# Side-chain swaps in a nanobody against a DUF3168 protein

The target was a DUF3168 domain-containing protein from Parapedobacter, possibly a single domain of it: MRTTLDITEILYGLVNVPEVTAIISGSTYRDERPENSAVQDVVCTSTTVDNEPFQEGVGYVNIHDPGTMPNHVWFKTVTGIIVPILKSHYVRNDYSLLVTNAAGPIKQEKQQGYFMSIRVRLKLYYNN

The starting binder was a nanobody of 112 residues: EVQLVESGGGLVQAGGSLRLSCVASGINANLDTAAWYRQPPGNERDWVATIVESQTFYADSVKGRFTVSRDNAKNTLYLQMNSLEPEDTATYYCWDIDRDIWGQGTLVTVSS

The predicted pose of the binder on its target:
């Protein structure tokens, strides 16, 4: 049985690539970025895995900028790189992927900065 | 409608240089946020370089050898390629990130 950790790992592998990592000042992360990070980060997370008739779940690629104002050019650039990577419906022996939404920039409530959230749905296949 | 046309590709010996151009045409054509990608024969498309307004970024494999620049008056993006190697052989594509449009590509062949 595959879990939400597999979804996070798949997303991390897709976005932890040179064209993304070169243009952010921080890093790509699984699940969480450092508390009060003052740099630009990309965070991959997941929530739900259904087991019928194959495992299906929801993942997020969250793009963070620590500025006091939304940096629209930067957000558009980073999403403009990441979304086509995800939208390719990257199919391997063991998964397929659909981008369902991209929202933001949204002001963070408890720390300085803004983020965009790209929502994806993954179907996970068993390896045999 | 904006169109991108790459040019400047050709056959060159290892160690040589080429300059590629990507000309944007159409209403409000500009290349403020754009990238170069390349596709080696029989392989997937690889990232080469990105320009965001005045900042430039490069893949490790080309850093120090390739330089991206832009002439806003001509709506033209350039890729200066120096110290070319046989593994630089590929079709090179220009990408307007903001508009999500690609050019047709220009072939670069580096002979040993």
């Amino acid at each position: 049985m595959r879990t939400t950790l597999d979804i996070t790992e798949i997303l991390y592998g897709l976005v932890n690539v040179p064209e993304v990592t070169a243009i952010i000042s921080g890093s790509t992360y699984r699940d969480e970025r450092p508390e009060n990070s003052a740099v630009q980060d990309v965070v991959c997370t997941s929530t739900t895995v259904d087991n019928e008739p194959f495992q299906e779940g929801v993942g997020y690629v969250n793009i963070h900028d620590p500025g006091t104002m939304p940096n629209h050019v930067w957000f558009k650039t980073v999403t403009g790189i990441i979304v086509p990577i995800l939208k390719s419906h990257y199919v391997r022996n063991d998964y397929s992927l659909l981008v369902t939404n991209a929202a933001g920039p949204i002001k963070q409530e408890k720390q300085q900065g803004y983020f965009m959230s790209i929502r994806v749905r993954l179907k996970l296949y068993y390896n045999n | 409608e904006v169109q991108l046309v790459e040019s400047g590709g050709g056959l060159v010996q290892a160690g040589g240089s080429l300059r590629l151009s990507c000309v944007a045409s159409g209403i409000n054509a500009n290349l403020d946020t754009a990238a170069w990608y390349r596709q080696p024969p029989g392989n997937e498309r690889d990232w080469v370089a990105t320009i965001v307004e005045s900042q430039t970024f490069y893949a490790d494999s080309v850093k120090g050898r390739f330089t991206v620049s832009r002439d806003n008056a001509k709506n033209t993006l350039y890729l200066q390629m120096n110290s070319l190697e046989p593994e630089d052989t590929a079709t090179y594509y220009c990408w307007d990130i903001d508009r999500d449009i690609w050019g047709q590509g220009t072939l670069v062949t580096v002979s040993s």

Residues were numbered sequentially along each chain, without an antibody numbering scheme. All structures and binding effects here came from computation, not measurement.

The site was a helical surface, formed by target residues Pro18, Glu19, Ala22 and Ile23 on one stretch and Val73, Lys76, Thr77, Gly80, Ile81 and Pro84 on another. The nanobody met the first with framework Trp47 and CDR2 Phe57, and the second with residues from all its CDR loops. Each mutant was made from the best design so far and compared with it.

## The CDR loops along the helices

The first swap was Ala29 to Pro, at a CDR1 position with no steady target contact. Bottom line on this swap: predicted binding was about the same. Proline also stayed clear of the target, and the loop apparently tolerated its rigid ring. The starting design was kept.

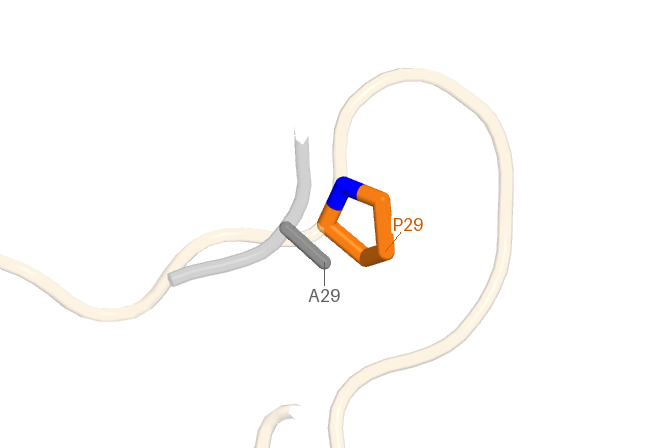
Ala29 to Pro, with no target residue near enough to draw; close-ups show old side chains in gray, new ones in orange and target residues in blue. Here and below, any dashes link polar atoms that lie close in one sampled model; the discussion ignores those that don't recur across predictions.

Next came Glu53 to Val in CDR2 with Ile97 to His in CDR3. Glu53 had rested against target Val73, and Ile97 against target Gly80 and Ile81. The mutant showed greatly reduced predicted binding and could not be placed reliably on the target. A polar histidine may have suited that nonpolar patch poorly, though the shorter valine could also have been responsible.

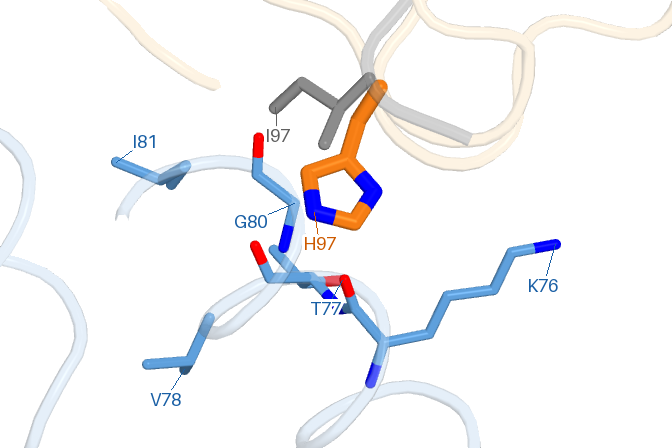
Ile97 to His, overlaid on the earlier pose, near target Thr77, Gly80 and Ile81.

Phe57 to Trp was paired with Ile97 to Val. Phe57 had lain on target Ala22 and Ile23, and Ile97 on Gly80 and Ile81. In the model, this mutant behaved as a severely compromised binder, with no dependable pose. Both swaps kept hydrophobic character, so size or shape may have mattered at one position or both.

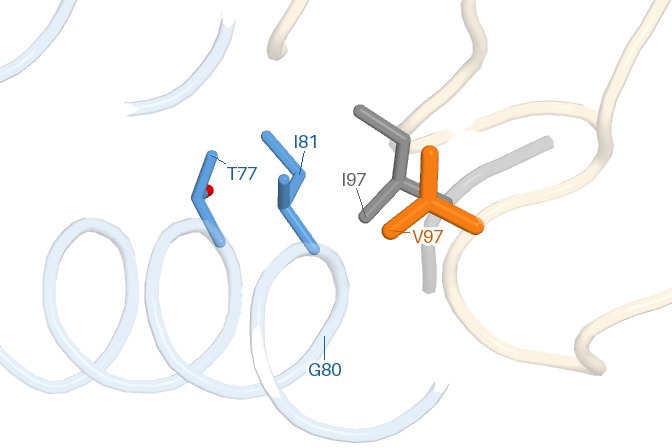
Ile97 to Val beside target Thr77, Gly80 and Ile81.

Thr33 to Phe and Glu53 to Asp changed the CDR1 contact with target Thr77 and the CDR2 contact with target Val73. Predicted engagement with the target faded sharply, and the docking became uncertain. The ring may have crowded Thr77, or aspartate may have brought its charge too close to Val73.

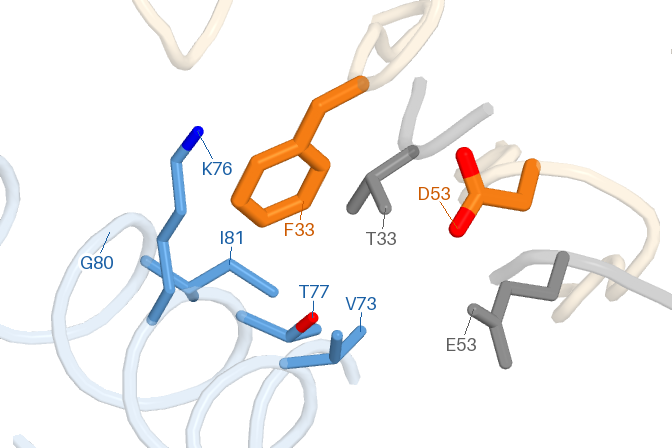
Thr33 to Phe and Glu53 to Asp near target Val73, Lys76 and Thr77.

Thr33 to Asn was then made alone, at the position touching target Thr77. Bottom line: much poorer predicted binding, with no trustworthy pose. Asparagine lacks threonine's methyl group and carries a longer polar amide, which suggested little room here for a larger polar group.

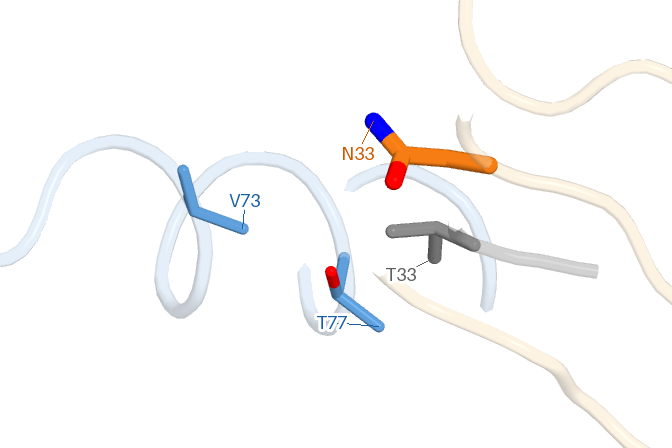
Thr33 to Asn beside target Val73 and Thr77.

## Phe57 with other CDR2 and CDR3 positions

Phe57 to Leu came with Asp98 to Trp. Phe57 had covered target Ala22 and Ile23, while Asp98, in CDR3, had leaned on target Lys76. The mutant showed heavily reduced binding in the prediction, and its position on the target was unresolved. Losing the flat ring or adding a bulky indole could each have disturbed the fit.

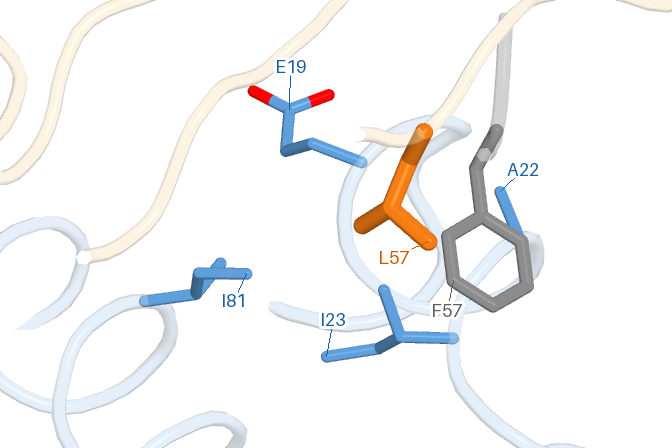
Phe57 to Leu near target Glu19, Ala22, Ile23 and Ile81.

Val52 to Asp and Phe57 to Tyr both fell in CDR2. Val52 had only grazed target Val73 and Thr77, whereas Phe57 sat on Ala22 and Ile23. The mutant behaved as a far weaker predicted binder and found no convincing pose. Each swap put polar atoms near nonpolar surface, where shedding water was probably costly.

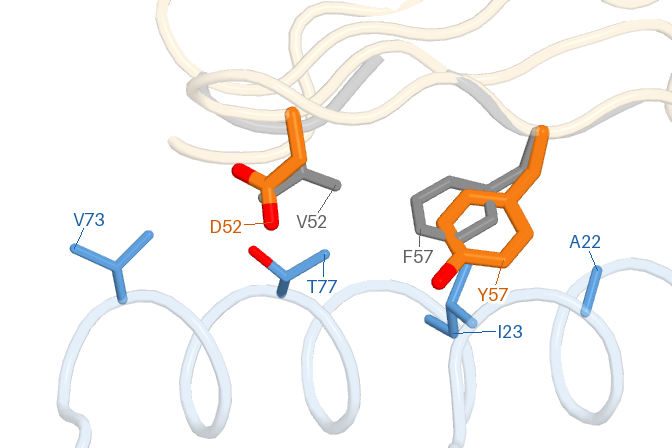
Phe57 to Tyr and Val52 to Asp, overlaid on the earlier pose, with target Ala22, Ile23, Val73 and Thr77.

Phe57 to Leu returned with Ile97 to Val, altering the contacts with target Ala22 and Ile23 and with target Gly80 and Ile81. Modelled engagement fell steeply, leaving no reliable placement. Both side chains had shrunk, plausibly loosening the packing on both stretches at once.

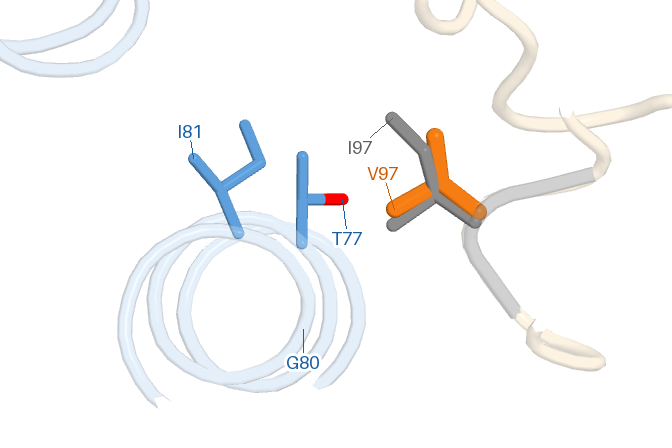
Ile97 to Val, overlaid on the earlier pose, beside target Thr77, Gly80 and Ile81.

Phe57 to Tyr and Ile97 to Glu changed those same contacts. Bottom line on the pair: far poorer computed binding, without a settled pose. Target Gly80 and Ile81 had no side-chain charge to offer glutamate, although the tyrosine hydroxyl remained a suspect too.

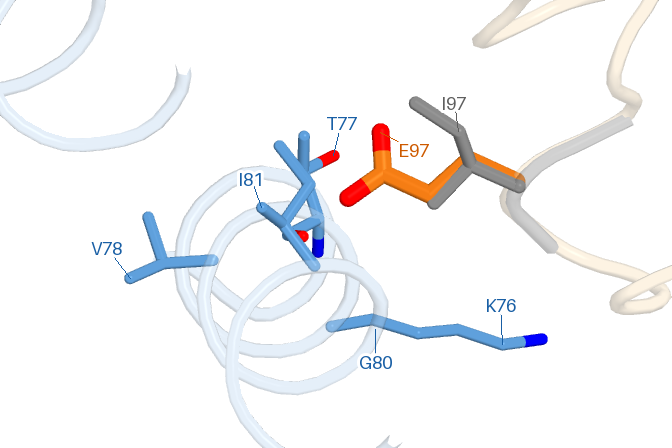
Ile97 to Glu, overlaid on the earlier pose, near target Lys76, Thr77, Gly80 and Ile81.

Phe57 to Leu was also combined with Asp98 to Pro, replacing the residues against target Ala22 and Ile23 and against Lys76. This mutant showed much reduced predicted binding, and its orientation was uncertain. Proline may have distorted CDR3, but every mutant with Leu57 had fared badly, so leucine alone might have been enough. The starting design remained the best design so far.

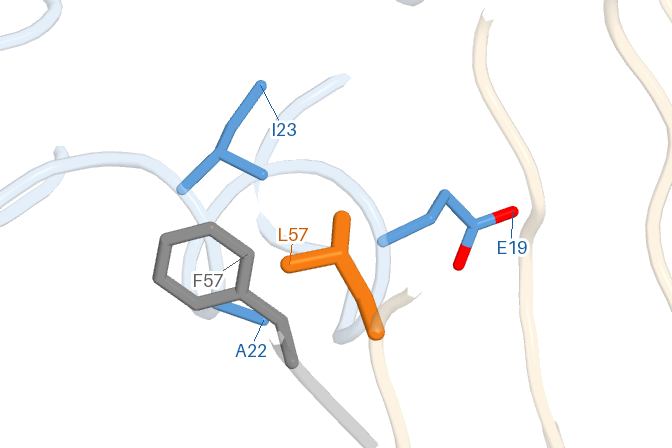
Phe57 to Leu beside target Glu19, Ala22 and Ile23.

## Facing target Lys76 and Thr77

Asp98 to Leu, made alone, removed the acidic side chain touching target Lys76. The mutant behaved as an improved binder in the model and became the best design so far. Leu98 still lay against Lys76. Although aspartate might seem lysine's natural partner, the contact had been packing rather than a salt bridge. Leucine probably made a better match for the hydrocarbon stem of the lysine.

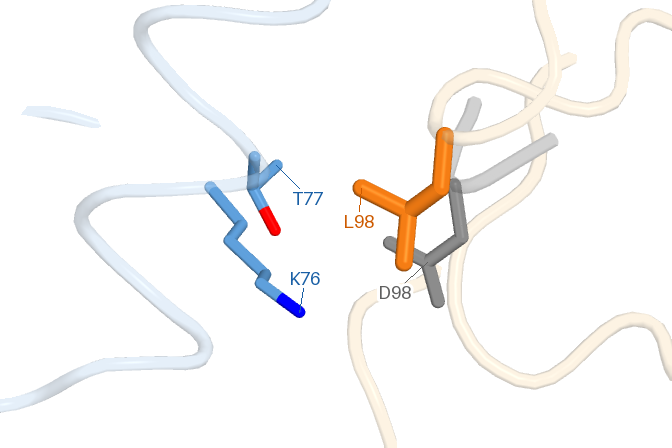
Asp98 to Leu beside target Lys76 and Thr77.

On that background, Thr33 to Ala was joined by Ser54 to Asp. Thr33 had touched target Thr77, while Ser54, in CDR2, had no lasting target contact. Predicted engagement intensified, and both swaps were carried forward. Ala33 still touched Thr77, and Asp54 stayed off the target. Elsewhere, nanobody Ile97 gained contact with Thr77, and nanobody Tyr37 lost a hydrogen bond to target Glu19. The smaller alanine may have let the helix settle toward CDR3, but neither swap was tested alone.

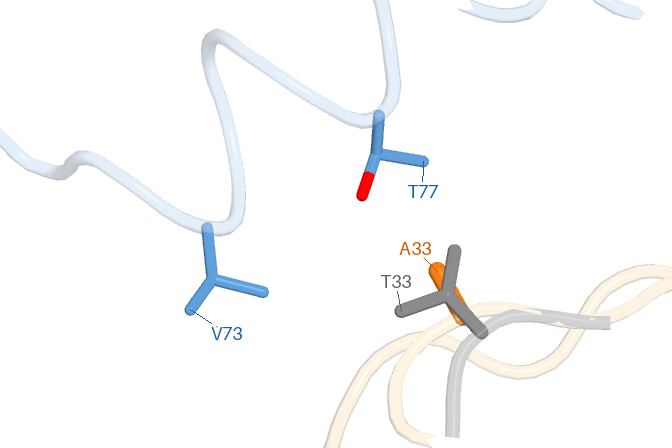
Thr33 to Ala near target Val73 and Thr77.

## The surface around target Ile23 and Ile81

Phe57 to Met came with Ile97 to Leu. Phe57 had rested on target Ala22 and Ile23, and Ile97 by then spanned target Thr77, Gly80 and Ile81. Bottom line on these swaps: much poorer predicted binding, with no credible docking. Both replacements were hydrophobic, hinting again that the rigid ring, the branching of isoleucine, or both mattered.

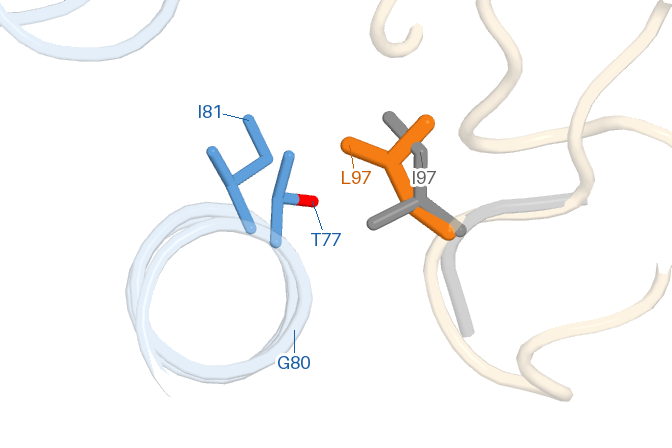
Ile97 to Leu, overlaid on the earlier pose, beside target Thr77, Gly80 and Ile81.

Trp95 to Leu replaced the CDR3 indole lying across target Gly80, Ile81 and Pro84. The mutant showed drastically reduced modelled binding and no longer docked reliably. Glycine leaves a shallow, open spot on a helix, and leucine was probably too small to cover it as the broad ring had.

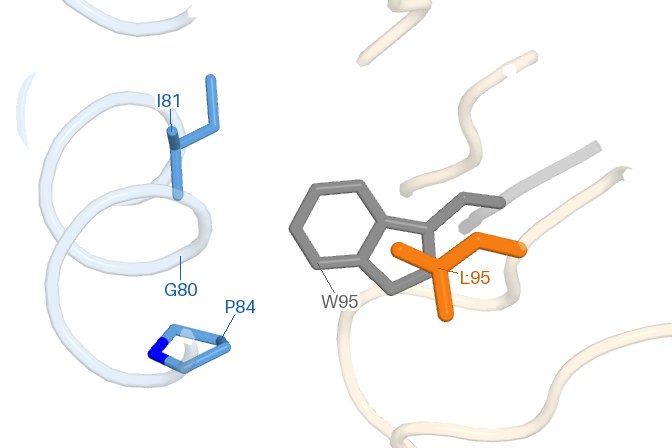
Trp95 to Leu with target Gly80, Ile81 and Pro84.

Phe57 to Ser, on its own, took the ring away from target Ala22 and Ile23. The mutant behaved as a badly compromised binder in the prediction. Ser57 touched Ala22 and formed a hydrogen bond to its backbone, but did not reach Ile23. The new bond apparently could not repay the lost hydrophobic packing.

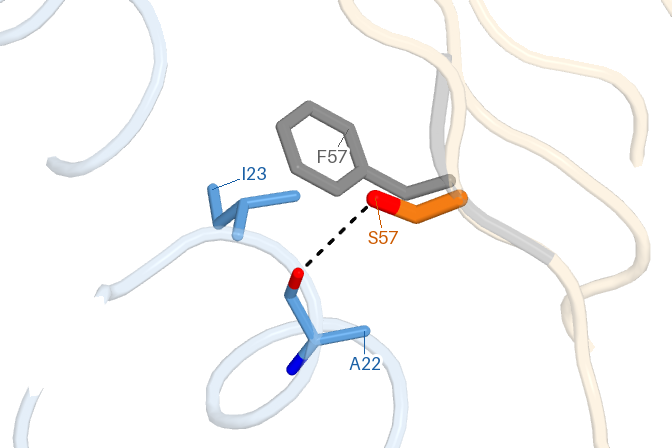
Phe57 to Ser beside target Ala22 and Ile23.

## CDR3 positions 98 and 100

Leu98 to Phe was paired with Asp100 to Ser. Leu98 had lain against target Lys76, and Asp100 had made no consistent target contact. Computed engagement strengthened, making this the best design so far. Phe98 reached across target Val73, Lys76 and Thr77, and Ser100 brushed target Pro84, while nanobody Ala33 lost contact with Thr77. The ring's wider coverage was a likely reason, though removing the charge at 100 may also have helped.

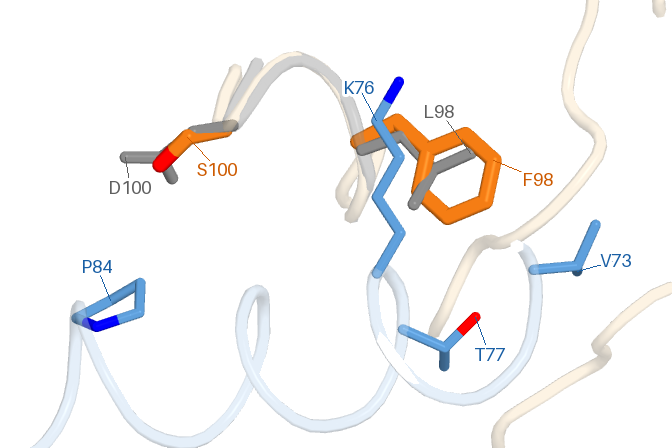
Leu98 to Phe and Asp100 to Ser with target Val73, Lys76, Thr77 and Pro84.

Phe98 to Gln and Ser100 to Met altered that broad contact with target Val73, Lys76 and Thr77 and the light one with Pro84. Bottom line: far poorer predicted binding. Gln98 touched only Lys76, Met100 settled on target Gly80 and Val83, and nanobody Trp95 lost target Ile81. Methionine's new contacts seemingly did not offset the missing ring, and it may itself have displaced Trp95.

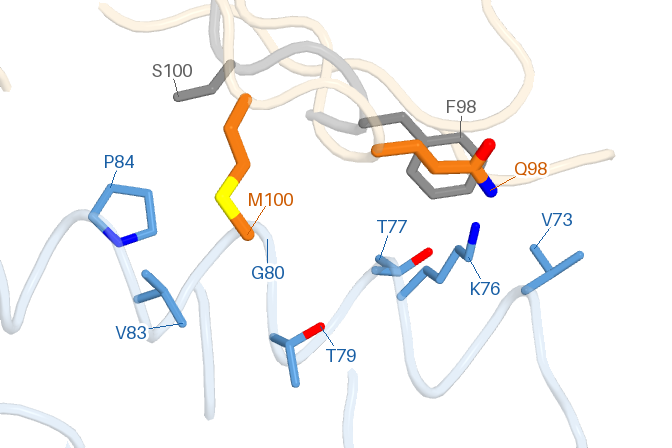
Phe98 to Gln and Ser100 to Met near target Val73, Lys76, Thr77, Gly80, Val83 and Pro84.

Phe98 to Ala changed only the side chain spanning target Val73, Lys76 and Thr77. This mutant showed reduced predicted binding. Ala98 scarcely reached Lys76, though nanobody Ala33 regained Thr77. With Ser100 unchanged, the result showed that the ring itself contributed in the model, probably by covering nonpolar surface.

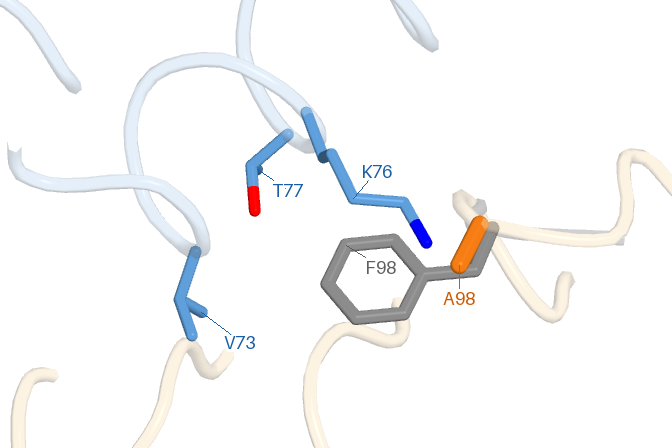
Phe98 to Ala beside target Val73, Lys76 and Thr77.

Phe98 to Asp and Ser100 to Asp restored the starting residues at the positions facing target Val73, Lys76 and Thr77 and skimming Pro84. The mutant behaved as a much weaker binder in the model, with no secure pose. Trading the ring for charge fitted the earlier results at 98, but the contacts did not explain the uncertain pose, since the starting design had docked with both aspartates.

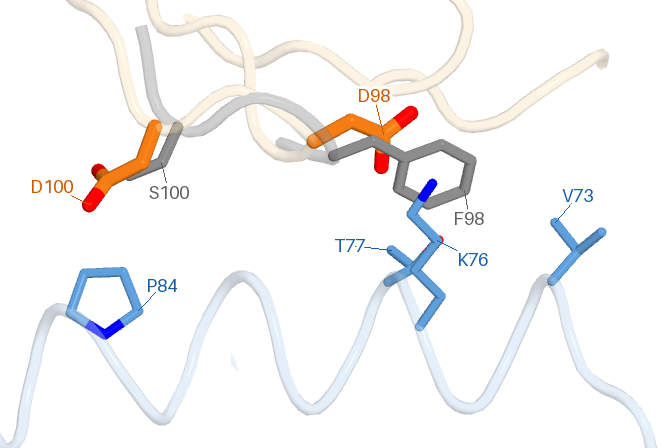
Phe98 to Asp and Ser100 to Asp with target Val73, Lys76, Thr77 and Pro84.

## What the target wants from a binder

The best design overall carried Thr33 to Ala, Ser54 to Asp, Asp98 to Phe and Asp100 to Ser. It had a confidently modelled interface and was predicted to bind far better than the start.

Final sequence: EVQLVESGGGLVQAGGSLRLSCVASGINANLDAAAWYRQPPGNERDWVATIVEDQTFYADSVKGRFTVSRDNAKNTLYLQMNSLEPEDTATYYCWDIFRSIWGQGTLVTVSS

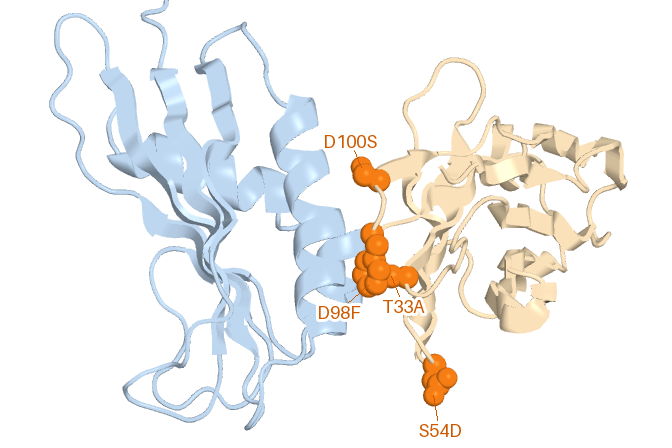
The whole final complex, with the target in pale blue, the nanobody in pale orange and side chains differing from the start as orange spheres.

The predictions favored well-fitted hydrophobic side chains on the target's helices. The clearest cases were nanobody Phe57 on target Ala22 and Ile23, Trp95 on Ile81 and Pro84, and Phe98 across Val73, Lys76 and Thr77. Replacing any of these rings alone with a smaller side chain weakened predicted binding.

Nanobody Ile97, on target Thr77, Gly80 and Ile81, also looked worth keeping, although it was only changed alongside other swaps. The same caveat applied to Val52 on target Thr77 and Glu53 on target Val73. Nanobody Trp47 covered target Pro18, Glu19 and Ala22 but was never varied. Position 33 appeared to need a small side chain, alanine or threonine.

The predictions argued against a larger residue at 33, against choosing an acid at 98 merely because a lysine was near, and against trading aromatic packing for a hydrogen bond. Even mutants with conservative swaps at both 57 and 97 fared poorly, suggesting that this surface favored the shape of a side chain as well as its hydrophobicity.